Tuning a minibinder against a GDSL lipase

The target is a GDSL family lipase from Micrococcales, possibly just one domain of it. Its site is a stretch of helices and loops mixing hydrophobic side chains with arginines.

Target sequence: MSTTSRSAIGRALGGAAMRRLGGILRNQQLARRDQFEATGAQANRIVFLGDSISEFGNWDEWFPDAPVLNRGIGGETSGMVLDRLDSAIGTPLGVFLLIGTNDLTAALPEPLIVHTVGRILDGIERRAPGTPVWVQSVMPRSAKFRDELDSINGRLQTLVTERPDHIRYLDLWPALSTADGALRNEFTRDHLHLNGEGYRAWTDVLRPIVDRITSGD

The starting binder, a helical protein of 63 residues: MKESISELIKQLEKLIDKGKKNPSPKTISEIVKLWQKILDTVTDDSSDDDLDKIDAIYEELMI

Computed backbone of the complex, before any changes:
């Protein structure tokens, strides 16, 4: 299924519906954003930066011995994450970035998504030079998104290879995807968000990295 | 191409301002069509300035 065909349908349906849902979601996003501004950017934390998938992770429970910090806000695009780096990025020990699925839902073009993630990486580097960042692959959804997600993730991987060694690409698909490119049924109820077993699979991938960061390795 | 992406962005900004002050189904339809045209025109060669403006417009539409 081509990006153009699906994008046209998404754009046609998204205009009015997006405004109604966007208004409610935006108020909730701003409230959470305001709380982050009040608590401020923090030192010596492992920052989970992204959208609802990052927000809904109970990181303190999955990593009780690590200084994890949740900076996910549901519904956000890469541009919205870019706008709040001042409250997300102090002097972190490391950053797990997961963003892009809402950009896809909004039918934003791949060059824009990749550009904006590049801006996020530049913004993190400016605020916290040399800080390790794991750019995580946009997760699988239903199988019909496979080709578009393969394309976006390939470009994100290229974006990372053009940057210093402390910027890393983390491919989540072996842990989360079926052979045909869908999010595994046992990990999801809606082919977008993870259930508990989905978070377990994800955190099992992250744990060696989290352990390395917290040990000072 | 008859119009640059920068010119289309300026046209869209005007339509958005009009729609904020006096929303109508016609104005919303024109916004959606021009937005779709802008997104379809984006390429790897699009300037960083144009891309930044497009993202700013998307965020404005979501407010």
């Amino acid at each position: 299924m081509s990006t153009t065909s699906r994008s046209a349908i998404g754009r046609a349906l998204g205009g009015a519906a997006m405004r109604r849902l966007g208004g409610i979601l935006r108020n909730q996003q701003l409230a959470r954003r305001d709380q982050f501004e009040a608590t401020g950017a923090q030192a010596n934390r492992i920052v989970f930066l992204g959208d609802s998938i990052s927000e809904f992770g109970n990181w303190d429970e999955w990593f009780p011995d690590a200084p994890v910090l949740n900076r996910g806000i549901g519904g956000e695009t890469s541009g919205m994450v870019l706008d709040r780096l001042d409250s997300a990025i102090g002097t972190p020990l490391g950053v797990f970035l997961l963003i892009g699925t809402n950009d896809l839902t909004a039918a934003l073009p791949e060059p824009l998504i990749v550009h904006t993630v590049g801006r996020i990486l530049d913004g993190i580097e400016r605020r916290a030079p040399g800080t390790p960042v794991w750019v995580q692959s946009v997760m699988p959804r239903s199988a019909k998104f496979r080709d578009e997600l393969d394309s976006i993730n390939g470009r994100l991987q290229t974006l990372v290879t053009e940057r210093p060694d402390h910027i890393r690409y983390l491919d989540l698909w072996p842990a989360l995807s079926t052979a045909d490119g869908a999010l595994r049924n046992e990990f999801t109820r809606d082919h977008l968000h993870l259930n508990g077993e989905g978070y377990r699979a994800w955190t099992d991938v992250l744990r060696p990295i989290v352990d390395r960061i917290t040990s000072g390795d | 191409m008859k119009e640059s992406i920068s010119e289309l962005i300026k046209q869209l900004e005007k339509l958005i301002d009009k729609g904020k002050k006096n929303p109508s189904p016609k104005t919303i339809s024109e916004i959606v069509k021009l937005w779709q045209k802008i997104l379809d025109t984006v390429t790897d060669d699009s300037s960083d300035d144009d891309l930044d403006k497009i993202d700013a417009i998307y965020e404005e539409l979501m407010i």

Every structure and verdict here comes from computation, not from measured binding. Each mutant is compared with the template, the best design so far. Mutations are always in the binder, and the residues they touch are the target's.

Asp55, in the binder's third helix, only grazes Gly79 and Leu112. How does Asp55Asn look? Promising: predicted binding improves, and this becomes the template. The binder shifts, and Asn55 settles against both residues and hydrogen bonds to Thr116. A neutral amide probably suits this partly hydrophobic spot better than a charge.

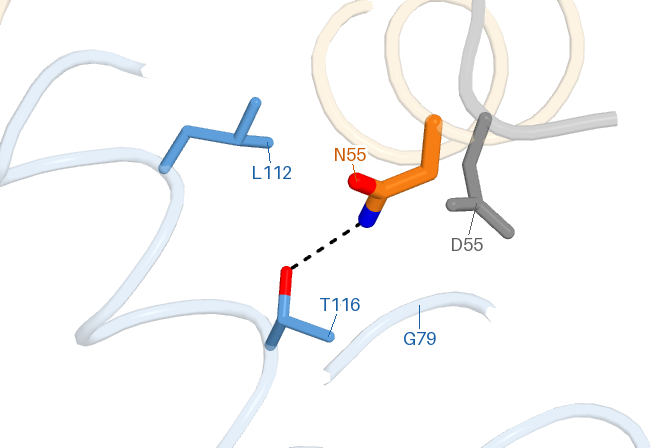
Asp55Asn beside Gly79, Leu112 and Thr116, with the old side chain gray, the new one orange and the target's residues blue. In every panel, a dashed line is a polar contact in that particular model; some don't hold up in repeat predictions, and the text doesn't count them.

One turn back, Leu51 rests on Leu112 and His115. Does Leu51Ser improve on the template? No, predicted binding declines. Serine reaches only His115, and in the shifted pose the binder's Asp52 loses its hydrogen bond to that histidine. Serine is probably too small and polar to cover Leu112.

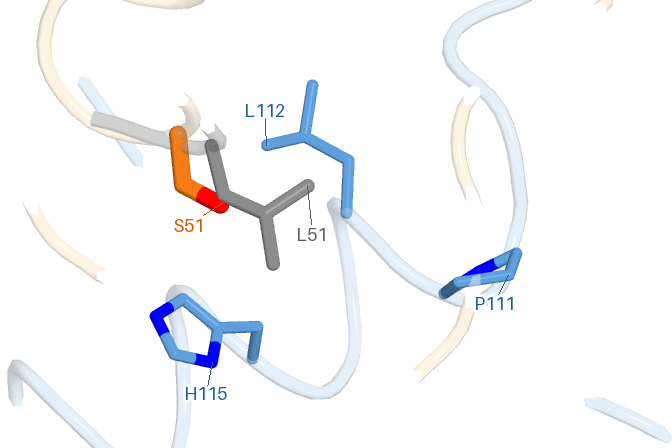
Leu51Ser with Pro111, Leu112 and His115.

Besides Leu51 and Asn55, this helix offers Asp52, which bonds to His115 and Arg119, and Tyr58, which contacts Thr77, Met80, Ala106 and Leu108. Is combining Leu51Arg, Asp52Glu, Asn55Asp and Tyr58Phe an improvement? No, it is a large predicted step backward. No reliable binding pose emerges, so the blame cannot be assigned.

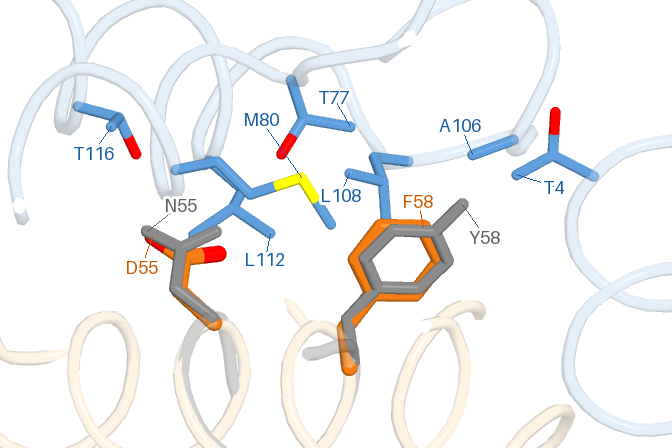
Tyr58Phe and Asn55Asp laid onto the template's pose, near Thr77, Met80, Leu108 and Thr116.

Asp44, in a binder loop, touches Pro111 and forms a salt bridge with Arg155. What happens with Asp44Glu, plus Asp52Asn and Asn55Asp facing the His115 helix? Predicted binding gets much weaker, again without a dependable pose. Removing the charge opposite Arg119 while giving up the amide beside Thr116 may be too much at once.

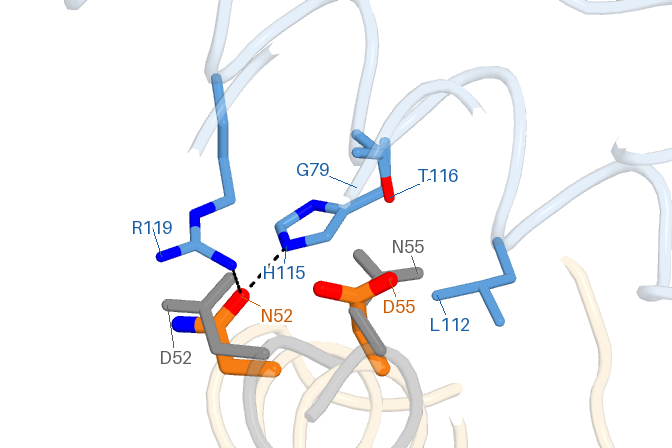
Asp52Asn and Asn55Asp with Leu112, His115, Thr116 and Arg119.

Glu59 lies on Met80, near the like charge of Asp83. Which way does binding move with Glu59Gln, alongside Leu51Ile and Tyr58Trp at two packing positions? Downward, the prediction says. Gln59 hydrogen bonds to Asp83 and Ile51 keeps leucine's partners, but Trp58 loses Thr77 and Met80 as the binder shifts. The larger ring may fit poorly, though it is not tested alone.

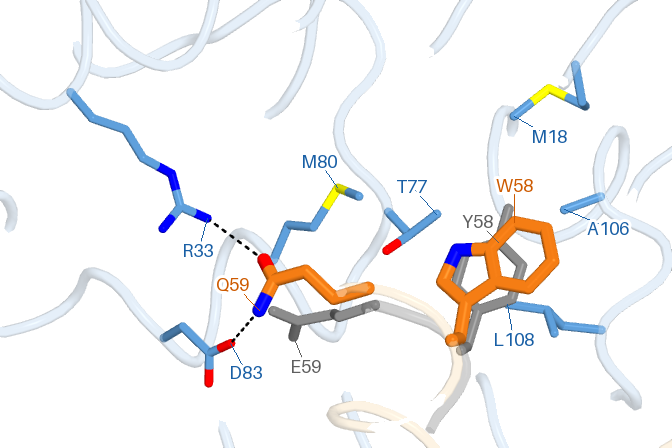
Tyr58Trp and Glu59Gln with Thr77, Met80, Asp83, Ala106 and Leu108.

In the second helix, Val32 touches Leu13. Does Val32Glu make the binder less sticky? No, it is predicted to be stickier, and it becomes the template. The pose adjusts, with Glu32 lying against Ala12 and forming a salt bridge with Arg19. That charge pairing plausibly explains the gain.

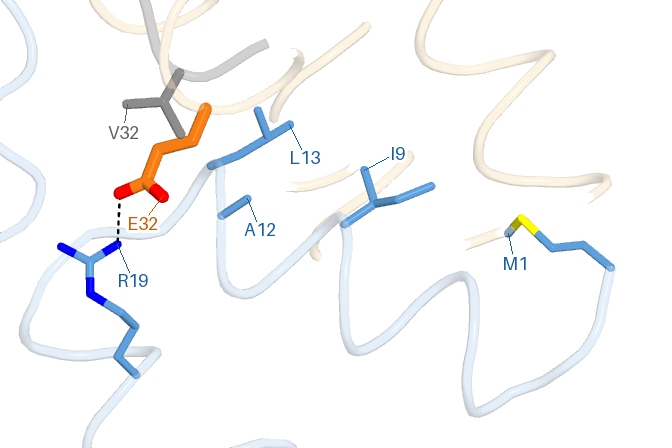
Val32Glu with Ala12, Leu13 and Arg19.

Asn55 still bonds to Thr116, while Glu60 brushes Arg6 and Leu61 sits on Ile9 and Leu13. How do Asn55Gln, Glu60Asn and Leu61Phe look together? Poor: predicted binding deteriorates sharply. Yet Gln55 keeps the hydrogen bond, Asn60 makes a backbone hydrogen bond with Arg6, and Phe61 adds Met1 and Arg6. The contacts do not explain this loss.

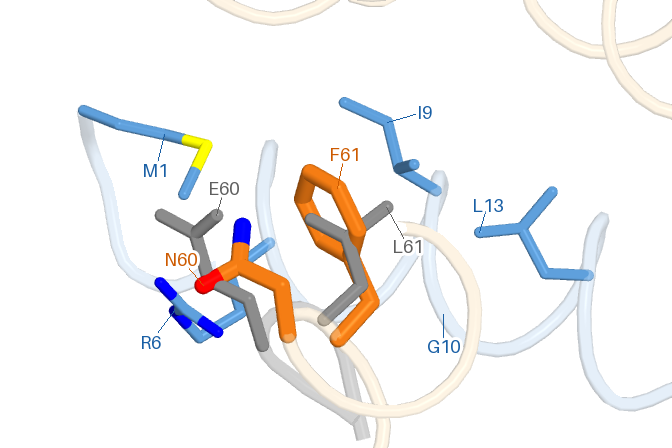
Leu61Phe and Glu60Asn with Met1, Arg6, Ile9 and Leu13.

At the binder's tail, Met62 touches Gly10, Gly14, Met18 and Met80, and Ile63 touches Arg26, Leu30 and Arg33. Lys33 has no lasting partner, and Leu51 remains on Leu112 and His115. Do Lys33Asp, Leu51Phe, Met62Phe and Ile63Glu improve binding? No, it declines in the model. Phe51 adds Pro111, but the tail rearranges, putting Phe62 on Arg19 and Glu63 on Met80. Losing the tail's earlier packing may contribute.

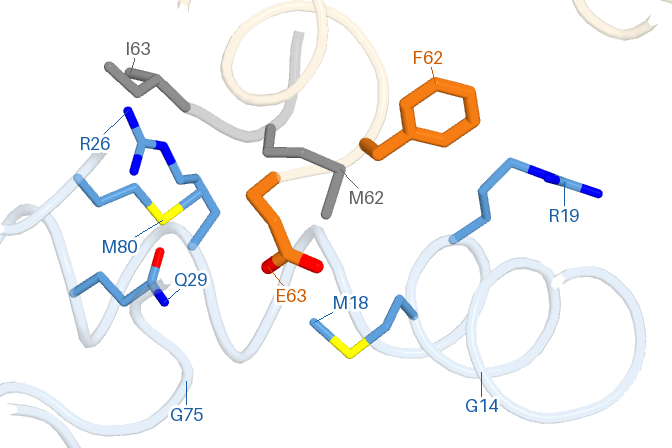
Met62Phe and Ile63Glu with Met18, Arg19, Arg26 and Met80.

Is Leu61Met, at the residue covering Ile9 and Leu13, an improvement? No, it is predicted to be on par, so the template stays. Methionine keeps both partners, as a similarly sized hydrophobic residue might, although the binder's Glu32 loses its salt bridge.

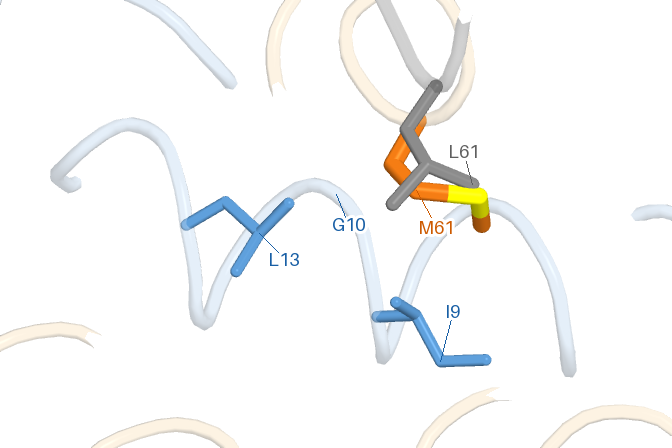
Leu61Met with Ile9, Gly10 and Leu13.

Ile28 touches Ala8 and Ile9, Asp48 hydrogen bonds to His115, and Ala56 has no steady partner. What happens with Ile28Gln, Asp48Ala and Ala56Lys? Predicted binding improves, and all three enter the template. In the shifted pose, Gln28 meets Thr4, Ala48 hardly reaches His115, and Lys56 forms a salt bridge with Asp83. That pairing may help, but its effect is not isolated.

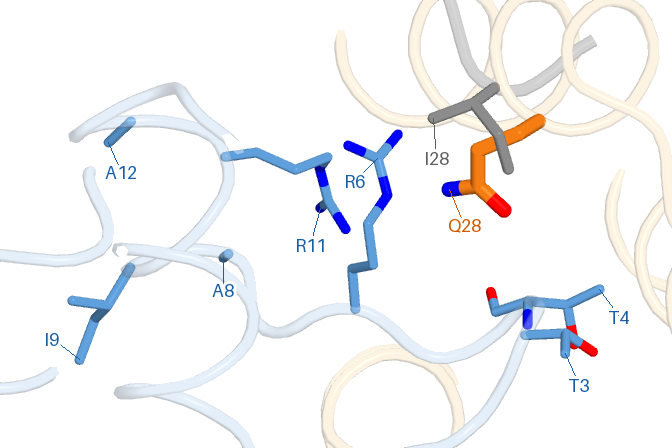
Ile28Gln with Thr4, Ala8 and Ile9.

Asp44 and Asp52 still pair with Arg155 and Arg119, while Glu60 is unengaged. Which way do Asp44Ser, Asp52Lys and Glu60Tyr take binding? Steeply downward, by prediction. Both salt bridges vanish, Lys52 sets a positive charge beside Arg119, and Tyr60 finds no partner. Lost charge complementarity is the likely cause.

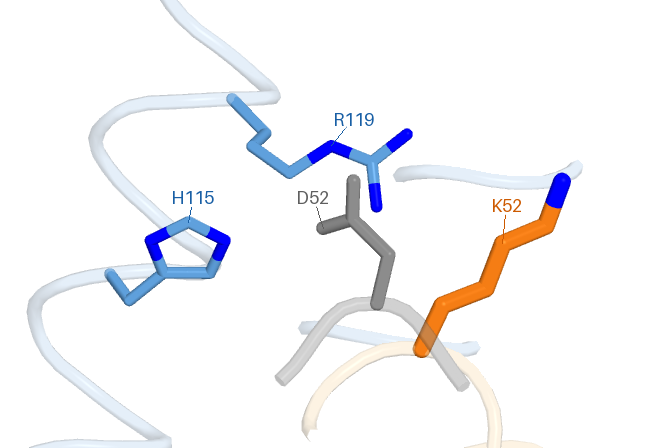
Asp52Lys with His115 and Arg119.

Lys20 makes no regular contact, Ile54 skims Leu112, and Asn55 sits by Gly79, Leu112 and Thr116. Do Lys20Arg, Ile54Met and Asn55Phe make the binder less sticky? Yes, far less in the model. Met54 rests on Leu112, but Phe55 moves toward Leu82 and Asp83 as the pose shifts. Its ring cannot hydrogen bond to Thr116 and may be too bulky here.

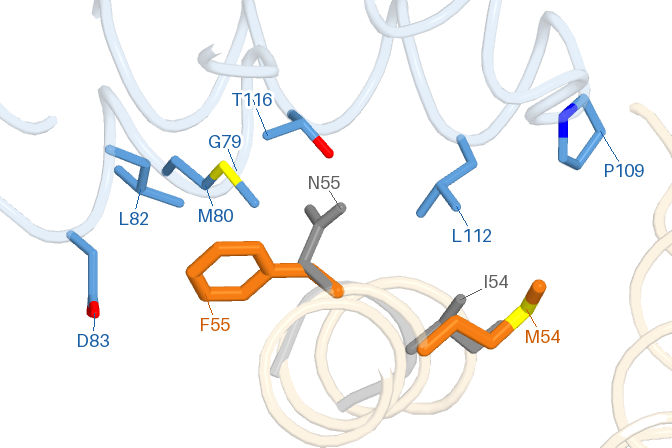
Asn55Phe and Ile54Met with Gly79, Leu82, Asp83, Leu112 and Thr116.

Trp35 just reaches Leu108, Leu61 brushes residues Ser5 to Ser7, Met62 lies on Met80, and Lys20 remains free. How do Lys20Arg, Trp35Phe, Leu61Met and Met62Phe look? Promising: computed binding improves, giving a new template. Phe35 presses against Arg19 and Leu108, and Phe62 against Arg19, Gly23 and Arg26, while Arg20 and Met61 make no steady contact. The binder shifts so that its Glu32, Gln36 and Tyr58 also meet Arg19. Aromatic rings often pack well against arginine, but Met62Phe also appeared in a weaker mutant, so context probably matters.

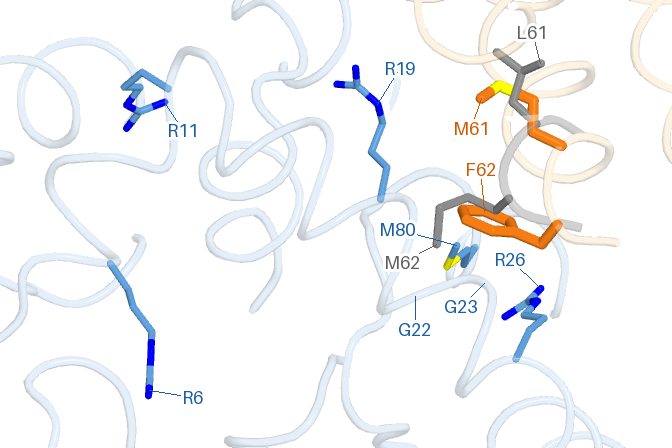
Met62Phe and Leu61Met with Arg19, Gly23, Arg26 and Met80.

Phe35 and Gln36 now hold Arg19, Ile54 touches Leu112, and Asn55 bonds to Thr116. Do Phe35Lys, Gln36Val, Ile54Asn and Asn55Lys improve binding? No, predicted binding falls greatly, and no trustworthy pose remains. Disturbing both patches, with a lysine placed near Arg19, is a plausible cause.

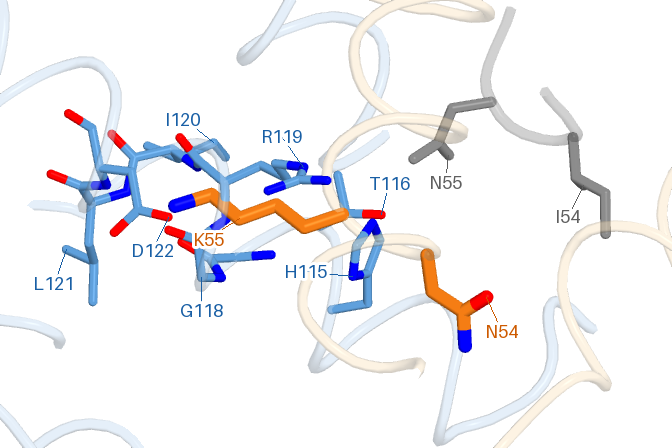
Asn55Lys and Ile54Asn laid onto the template's pose, near His115, Thr116 and Arg119.

Pro25, in the second helix, has no consistent partner. Is Pro25Glu an improvement? No, it is on par in the prediction, and is not kept. Glu25 forms a salt bridge with the target's Arg20, but the binder's Phe62 loses Arg19, so the effects may cancel.

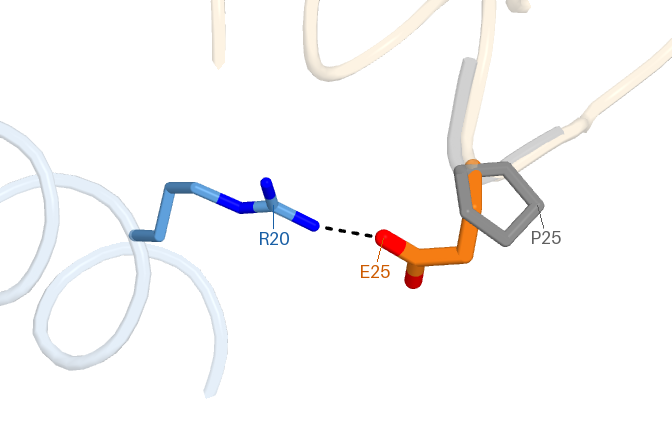
Pro25Glu with the target's Arg20.

The best design overall carries Lys20Arg, Ile28Gln, Val32Glu, Trp35Phe, Asp48Ala, Asp55Asn, Ala56Lys, Leu61Met and Met62Phe. It has a confidently modelled interface and is predicted to bind far better than the start.

Its sequence: MKESISELIKQLEKLIDKGRKNPSPKTQSEIEKLFQKILDTVTDDSSADDLDKINKIYEEMFI

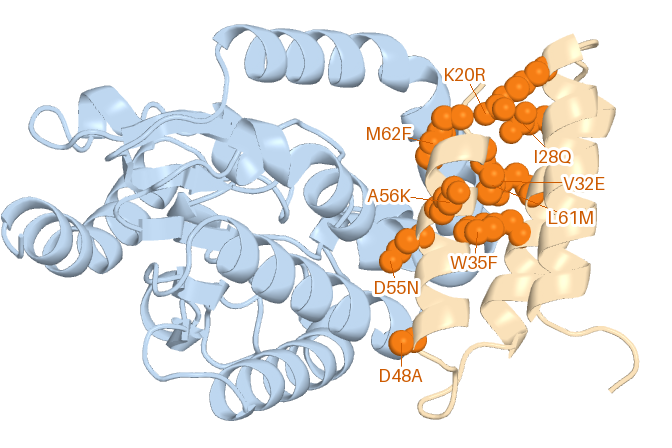
The final complex, with the target pale blue, the binder pale orange and side chains that differ from the start as orange spheres.

So what does this target want? The predictions favor acids opposite its arginines: the binder's Glu32 at Arg19, Asp44 at Arg155, Asp52 at Arg119 and His115, and Glu59 at Arg26. They favor a small neutral amide, Asn55, at Thr116, and hydrophobic cover from Leu39, Val42, Leu51 and Ile54 across the target's Leu108, Pro109, Pro111 and Leu112. Around Arg19, the best design uses the rings of Phe35, Tyr58 and Phe62, plus a hydrogen bond from Gln36.

They argue against a small polar residue at binder position 51, charge or bulk at 55, and positive charge facing the arginines, although much of that evidence comes from combined mutations. An extra salt bridge or contact does not guarantee better predicted binding.